Engineer: The target is a bacterial DUF2283 domain-containing protein: MILEYHPETDMLYIKLMEGISTESEEITPGVVLDFDERNYVIGIEIEDASKFVDLSRLELKALPLADLILTERAPTAG

The starting binder is an antibody Fv: VH: QVQLVQSGAEVKKPGASVKVSCKASGYTFTDSLIHWVRQAPGQGLEWMGYISPYNGITKYNEKFKGKATMTSDTSASTAYMELSSLRSDDTAVYYCARQGEGRDTALNYWGQGTTVTVSS VL: DIVMTQSPSTLSASVGDRVTITCKASQSVSRYLAWYQQKPGKAPKLLISDASTLQSGVPSRFSGSGSGTEFTLTISSLQPDDFATYFCQQNYKPPYTFGQGTKLEIK

A model of the two together, with the target as the first chain:
Amino acid sequence: MILEYHPETDMLYIKLMEGISTESEEITPGVVLDFDERNYVIGIEIEDASKFVDLSRLELKALPLADLILTERAPTAG
Amino acid sequence: QVQLVQSGAEVKKPGASVKVSCKASGYTFTDSLIHWVRQAPGQGLEWMGYISPYNGITKYNEKFKGKATMTSDTSASTAYMELSSLRSDDTAVYYCARQGEGRDTALNYWGQGTTVTVSS
Amino acid sequence: DIVMTQSPSTLSASVGDRVTITCKASQSVSRYLAWYQQKPGKAPKLLISDASTLQSGVPSRFSGSGSGTEFTLTISSLQPDDFATYFCQQNYKPPYTFGQGTKLEIK
Repeated sequence: MILEYHPETDMLYIKLMEGISTESEEITPGVVLDFDERNYVIGIEIEDASKFVDLSRLELKALPLADLILTERAPTAG
Repeated sequence: QVQLVQSGAEVKKPGASVKVSCKASGYTFTDSLIHWVRQAPGQGLEWMGYISPYNGITKYNEKFKGKATMTSDTSASTAYMELSSLRSDDTAVYYCARQGEGRDTALNYWGQGTTVTVSS
Repeated sequence: DIVMTQSPSTLSASVGDRVTITCKASQSVSRYLAWYQQKPGKAPKLLISDASTLQSGVPSRFSGSGSGTEFTLTISSLQPDDFATYFCQQNYKPPYTFGQGTKLEIK
């Protein structure tokens, strides 16, 4: 699972699984589900994330993690 | 470097079939969808459908159901589109294009196009 | 089907001009909007994905903006290489419809 914050747009992306997005649906204002060709949810997009999500603290409870990877640098504008 | 190379131009008579190929290189063929887009002479772009080379799942624009059949051959890293019962209004350039990875759904790499001319 | 409407259909401009092309969707497509450039006899080239993300190798004079139903492509200072036809495409859900195109011509 990948949590990726996009500061340019203030969007939090939650990648649930590997896959190719083929369809999206905004289930409530500012929350979009991304589906693959099998109609499985592969990602969640949260707009205005700094307003609706506490981005300063992450708690992981009972996850059977094998690896934890922290990448601090956001992509620079091209 | 990603590359999509399409088969050459075809001249067909009404009622015939044509099969256009799109050979992919420079990436793992099963990791991306292949889309097909047509452009009639002097006209805009029209999305026809996609195929997943990973599992063979297709999605067609309803306009082209029954006209177009999309397949792939993973061992050859090649996608195909067959057009059946050709008519003069099927005359167009047909492009294959690769969808971007993950969340980005845009068509980031395009084949050079295959011109199909249907004339009596 | 989501209808994509571009304006203008044809635009005449001079080198150095700032130009803006508009794309409107018949329903919200969030930010799932791409812009393509096409020159005669060539395949389309992706310029911008996700409404505003400039593709690698695309000059910085190109920019995109918008979300929901209204989007713009802007060229800040037109160059000779920019005379082409431009298409928007929604990538929100199938069928992935294109706008009808905007032909950018030299004045």

Where do they meet?

Analyst: The site centers on target I20 through E26, a loop running into a strand, with Y13, D34, E37 and E45 nearby. Binder residues carry HC for heavy chain or LC for light chain, and all others are the target's. Numbering is sequential along each chain. All structures and binding effects here are computed, with none measured experimentally.

Engineer: How would binding shift with Y to I at HC position 50 and R to H at LC position 31?

Analyst: It is predicted to weaken. HC Y50 rests against target T22 and E37, while LC R31 forms a salt bridge with E45. The variant has no reliable pose, so losing the ring or the charge is only a possible cause.

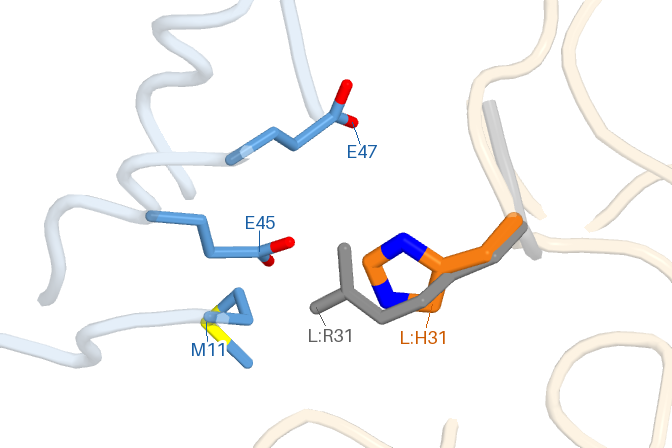
R to H at LC position 31 near target M11, E45 and E47, with the old side chain gray, the new orange and target residues blue. Only one of the repeated predictions is pictured each time, with dashes for its possible hydrogen bonds; the text follows the consensus of the predictions, so the two can differ.

Engineer: Does I to T at HC position 57, with S to G at LC position 28, strengthen the hold?

Analyst: No, predicted binding gets weaker. HC I57 lies against target E37, and LC S28 only grazes E26. Threonine offers less nonpolar surface and glycine loosens a loop, but the new contacts are too uncertain to blame either.

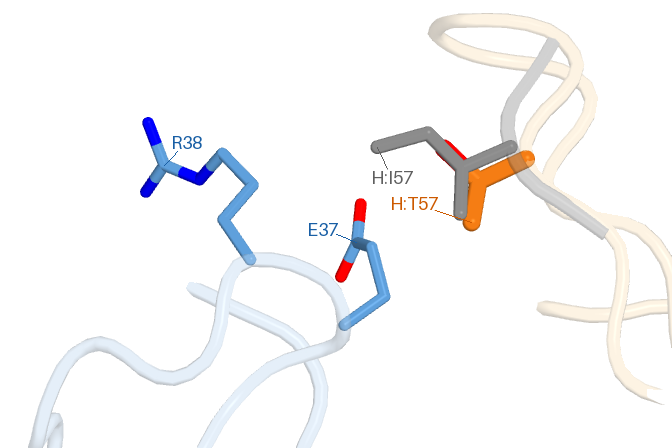
I to T at HC position 57, beside target E37 and R38.

Engineer: Should Y to L at HC position 50 plus S to F at HC position 52 keep, gain or lose binding?

Analyst: It is expected to lose binding. Both original residues meet target E37, and both mutations remove a hydroxyl near that acid. This might matter, though the variant cannot be placed with confidence.

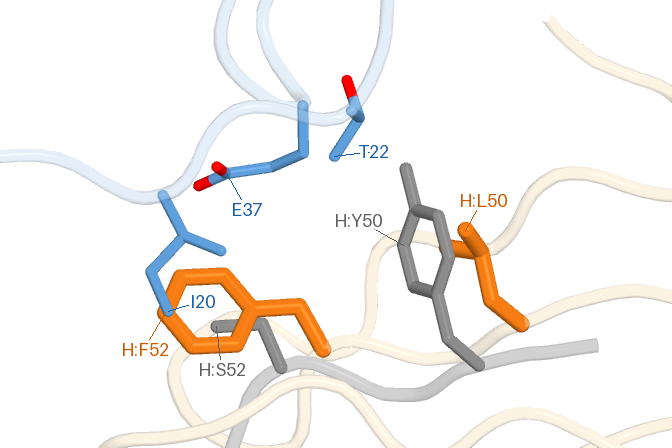
Y to L at HC position 50 and S to F at HC position 52, near target I20, T22 and E37.

Engineer: Will G to F at HC position 102 let the binder engage more strongly?

Analyst: No, about as strongly in the prediction. The backbone hydrogen bond to target S21 survives and the ring reaches Y13, K15 and I42, but HC R103 loses its packing against E45. These changes may cancel, and the mutation is left out.

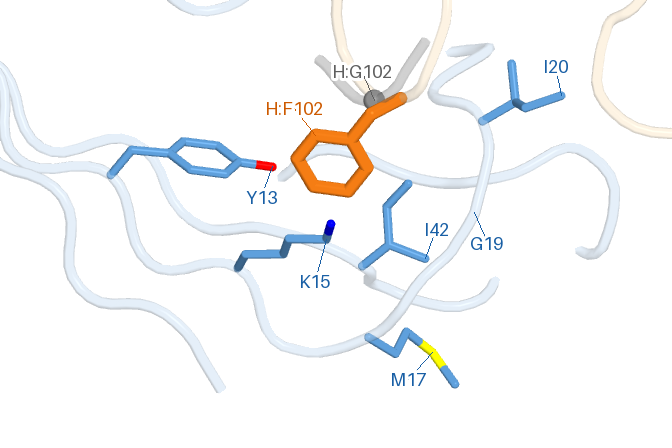
G to F at HC position 102, among target Y13, K15, I20 and I42.

Engineer: What happens with Y to S at HC position 50 and Y to L at LC position 96?

Analyst: Modelled binding weakens. Both tyrosines touch target T22, and LC Y96 hydrogen-bonds to its backbone, which a leucine side chain cannot do. The grip around T22 plausibly suffers, though no dependable structure confirms it.

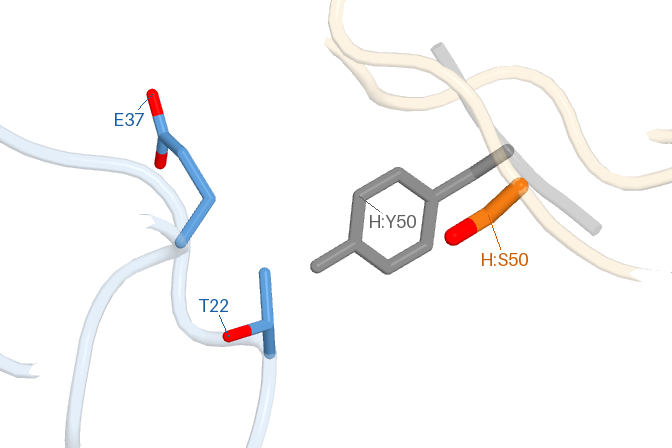
Y to S at HC position 50, beside target T22 and E37.

Engineer: Does Y to L at HC position 50 strengthen binding when paired with Y to R at LC position 32?

Analyst: No, predicted binding stays roughly level, and neither is kept. HC L50 leaves target E37 and only brushes T22. LC R32 retains tyrosine's hydrogen bond to S24 and turns those to D34 and E45 into salt bridges. Charge pairing may offset lost packing, but this step cannot separate the two.

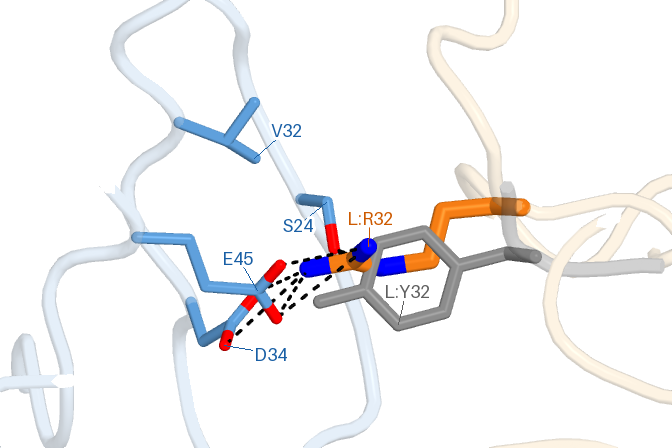
Y to R at LC position 32, with target S24, V32, D34 and E45.

Engineer: Is binding kept, gained or lost with Y to Q at HC position 50 and K to Y at LC position 93?

Analyst: A large loss is expected. The ring against target T22 and E37 goes, as does the lysine beside E23. Removing positive charge near an acidic strand could hurt, but there is no trustworthy pose to check.

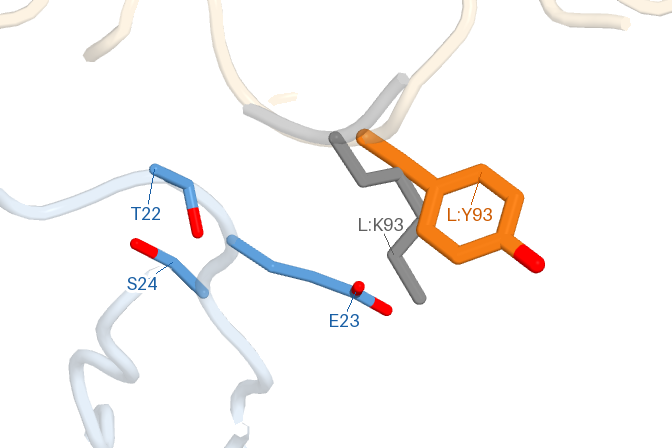
K to Y at LC position 93, overlaid on the earlier design's pose near target T22, E23 and S24.

Engineer: Will I to E at HC position 57 and Y to S at LC position 32 give stronger engagement?

Analyst: No, it is predicted to be weaker. The new geometry is unresolved, but glutamate could repel target E37, which HC I57 touches. Serine is also probably too short for LC Y32's hydrogen bonds to S24, D34 and E45.

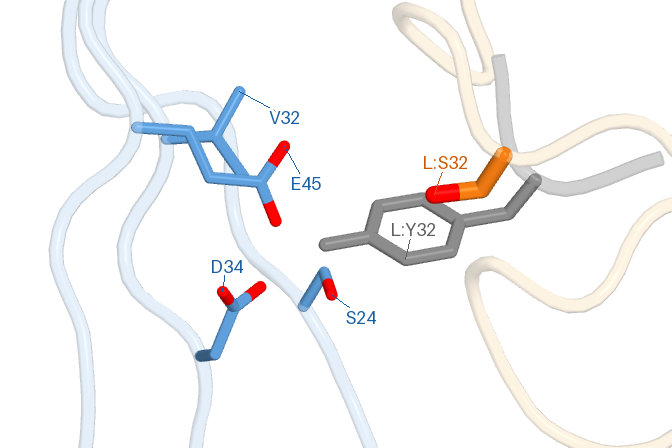
Y to S at LC position 32, facing target S24, V32, D34 and E45.

Engineer: How would binding shift with T to R at HC position 105?

Analyst: It is predicted to strengthen greatly, and this variant replaces the start as the working design. Threonine simply rests against target S21. Arginine extends along S21, T22 and E23, hydrogen-bonds to S21, S24 and the E23 backbone, and forms a salt bridge with D34. Its long stem and charged tip seem well matched to this polar, acidic patch. Elsewhere, HC I57 gains contact with R38, while HC R103 loses packing against E45 and LC Y32 against S24.

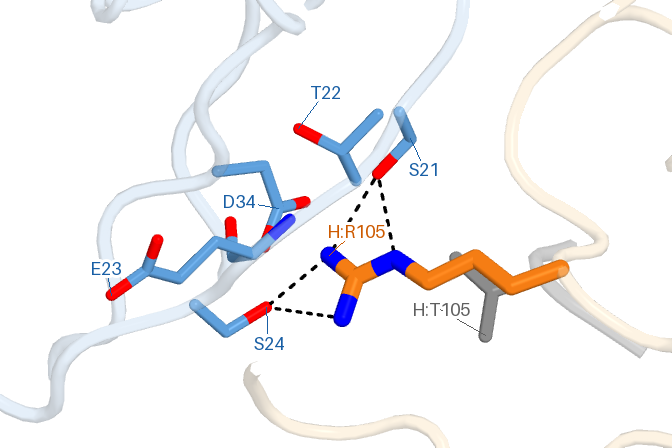
T to R at HC position 105, alongside target S21 through S24 and D34.

Engineer: Does L to R at HC position 33, with Y to G at LC position 92, tighten the hold?

Analyst: No, computed binding is weaker than the working design's. HC R33 keeps leucine's contact with target I20, adding hydrogen bonds to the I20 and S21 backbone and a salt bridge with E37. LC G92 keeps the backbone bond to S24 but loses the packing there and the bond to E26. Other contacts form, yet HC N55 and HC Q99 lose their bonds to E37 and S21 respectively. The losses apparently outweigh the gains.

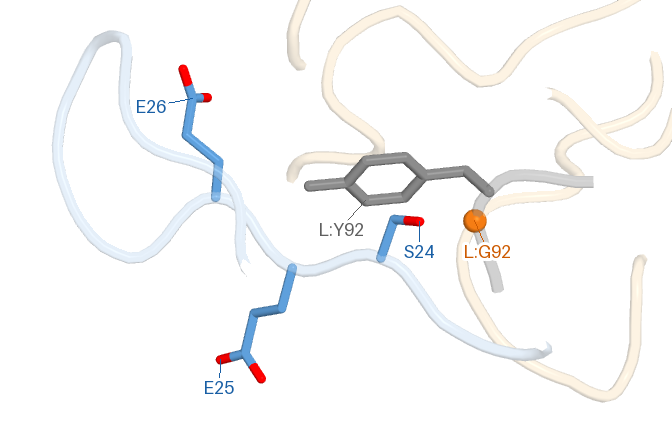
Y to G at LC position 92, beside target S24, E25 and E26.

Engineer: Should Y to F at LC position 92 keep, gain or lose binding?

Analyst: It is expected to keep it, and tyrosine stays. Phenylalanine preserves the backbone bond and packing at target S24, and trades the E26 hydrogen bond for contact with E25. The hydroxyl therefore looks dispensable.

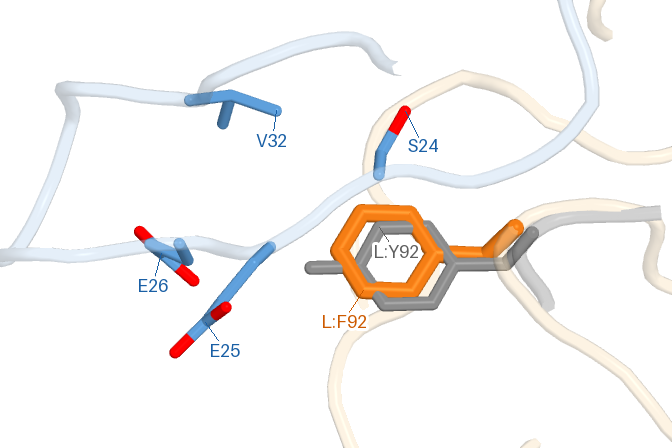
Y to F at LC position 92, near target S24, E25, E26 and V32.

Engineer: Will R to N at HC position 105 let the binder engage more strongly?

Analyst: No, far less strongly by prediction. Asparagine only skims target S21, giving up arginine's hydrogen bonds, its packing along the strand and the D34 salt bridge. A short, neutral side chain apparently cannot span this patch.

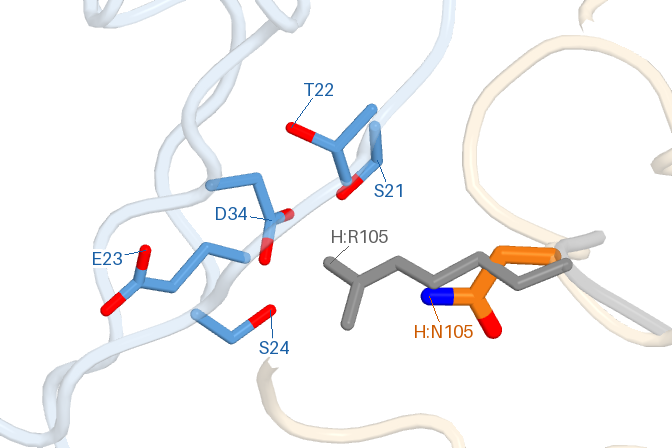
R to N at HC position 105, with target S21 through S24 and D34.

Engineer: How would binding respond to I to W at HC position 57?

Analyst: It is predicted to weaken. Tryptophan lies against target E37 and R38 just as isoleucine does, so the contacts do not explain the drop.

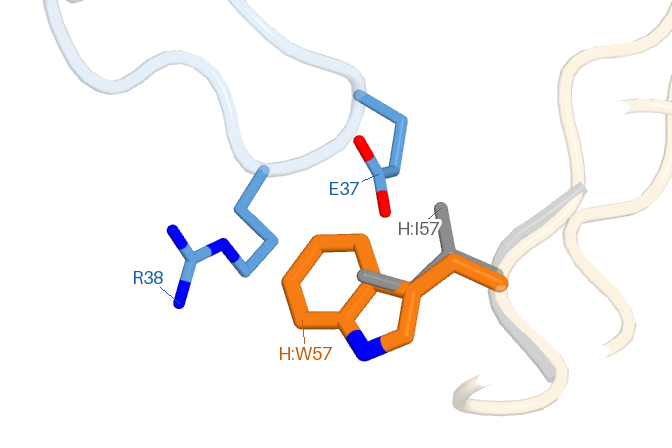
I to W at HC position 57, next to target E37 and R38.

Engineer: Does R to K at HC position 105 strengthen the hold?

Analyst: No, modelled binding gets far weaker. Lysine still follows target S21 through E23 and bonds to S24, but lacks the D34 salt bridge and the hydrogen bonds to S21 and the E23 backbone. HC E101 also comes near the like-charged E18. Positive charge alone seems insufficient, probably because arginine's broad guanidinium group can bridge more partners.

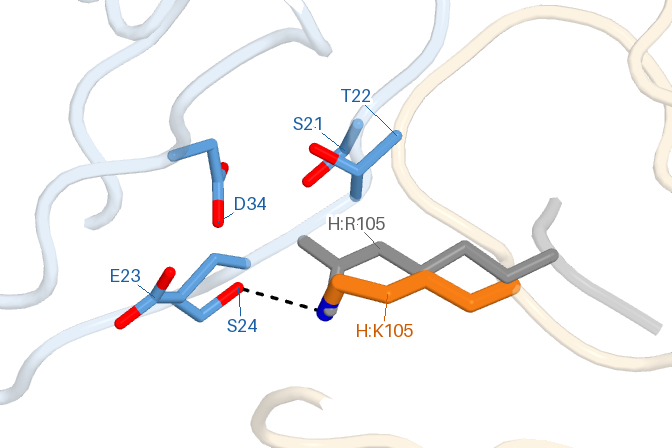
R to K at HC position 105, facing target S21 through S24 and D34.

Engineer: Is binding kept, gained or lost with S to Y at HC position 52 and S to T at LC position 30?

Analyst: A gain is expected, and both join the working design. HC S52 hardly reaches target E37, whereas tyrosine covers I20 and E37. LC T30 settles against E26, replacing serine's glancing contacts with E45 and E47. LC R31 also pairs with E45, and HC R105 bonds to the S21 backbone. Fuller packing may explain the gain, though neither mutation is isolated.

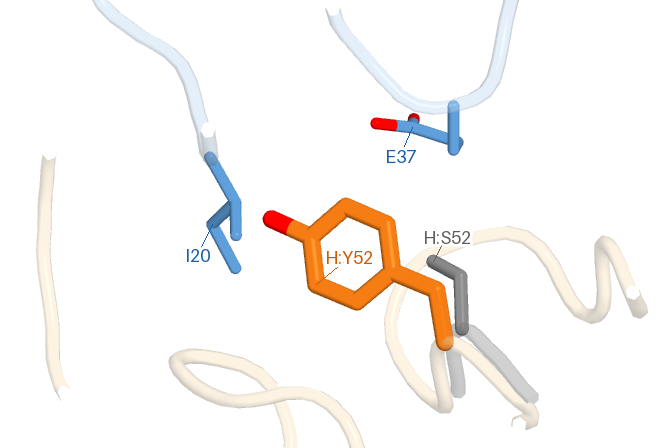
S to Y at HC position 52, beside target I20 and E37.

Engineer: Will Y to H at LC position 32 and P to L at LC position 94 give stronger engagement?

Analyst: Yes, it is predicted to be stronger, and both are kept. LC H32 hydrogen-bonds to target S24 and E45, where tyrosine bonds to D34 and E45. LC L94 retains contact with E23 and adds a backbone hydrogen bond to it, plausibly through the amide hydrogen that proline lacks. LC K93 gains a salt bridge with E25, while LC R31 exchanges its E45 bridge for contact with T9. Either mutation could be responsible.

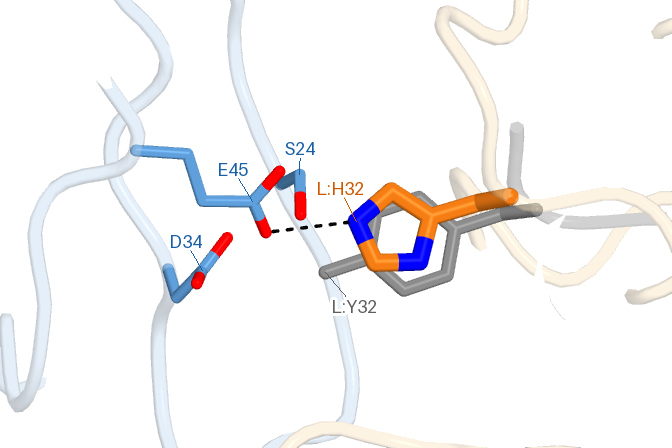
Y to H at LC position 32, with target S24, D34 and E45.

Engineer: Which design ranks best overall?

Analyst: The one carrying HC Y52, HC R105, LC T30, LC H32 and LC L94. It has a confidently modelled interface and far better predicted binding than the start: VH: QVQLVQSGAEVKKPGASVKVSCKASGYTFTDSLIHWVRQAPGQGLEWMGYIYPYNGITKYNEKFKGKATMTSDTSASTAYMELSSLRSDDTAVYYCARQGEGRDRALNYWGQGTTVTVSS VL: DIVMTQSPSTLSASVGDRVTITCKASQSVTRHLAWYQQKPGKAPKLLISDASTLQSGVPSRFSGSGSGTEFTLTISSLQPDDFATYFCQQNYKLPYTFGQGTKLEIK

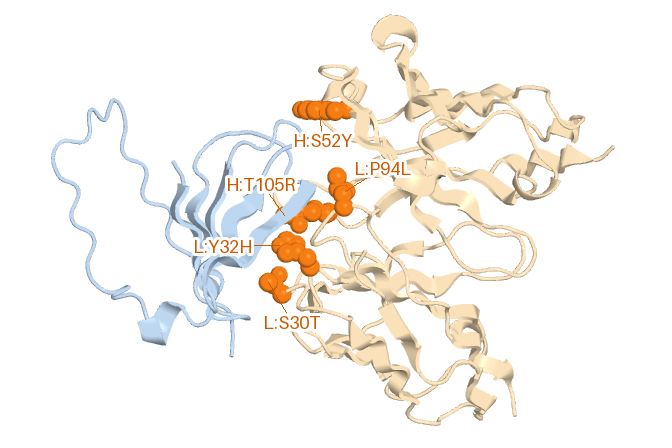
The whole final complex, with the target pale blue, the binder pale orange and side chains that differ from the start as orange spheres.

Engineer: What does this target want from a binder?

Analyst: Above all, the predictions favor arginine at HC position 105, linking target S21 through S24 with D34. Around I20, T22 and E37, they favor tyrosines at HC positions 50 and 52 and isoleucine at HC position 57. On the LC, they favor threonine at 30, a hydrogen-bonding side chain that reaches E45 at 32, an aromatic ring at 92, lysine at 93 and leucine at 94. Most preferences beyond HC R105 rest on paired mutations and are less certain.

They argue against asparagine or lysine at HC position 105, tryptophan at HC position 57, and probably against shrinking interface rings to serine or glycine. Extra contacts alone do not ensure a predicted gain, especially when existing ones are lost in exchange.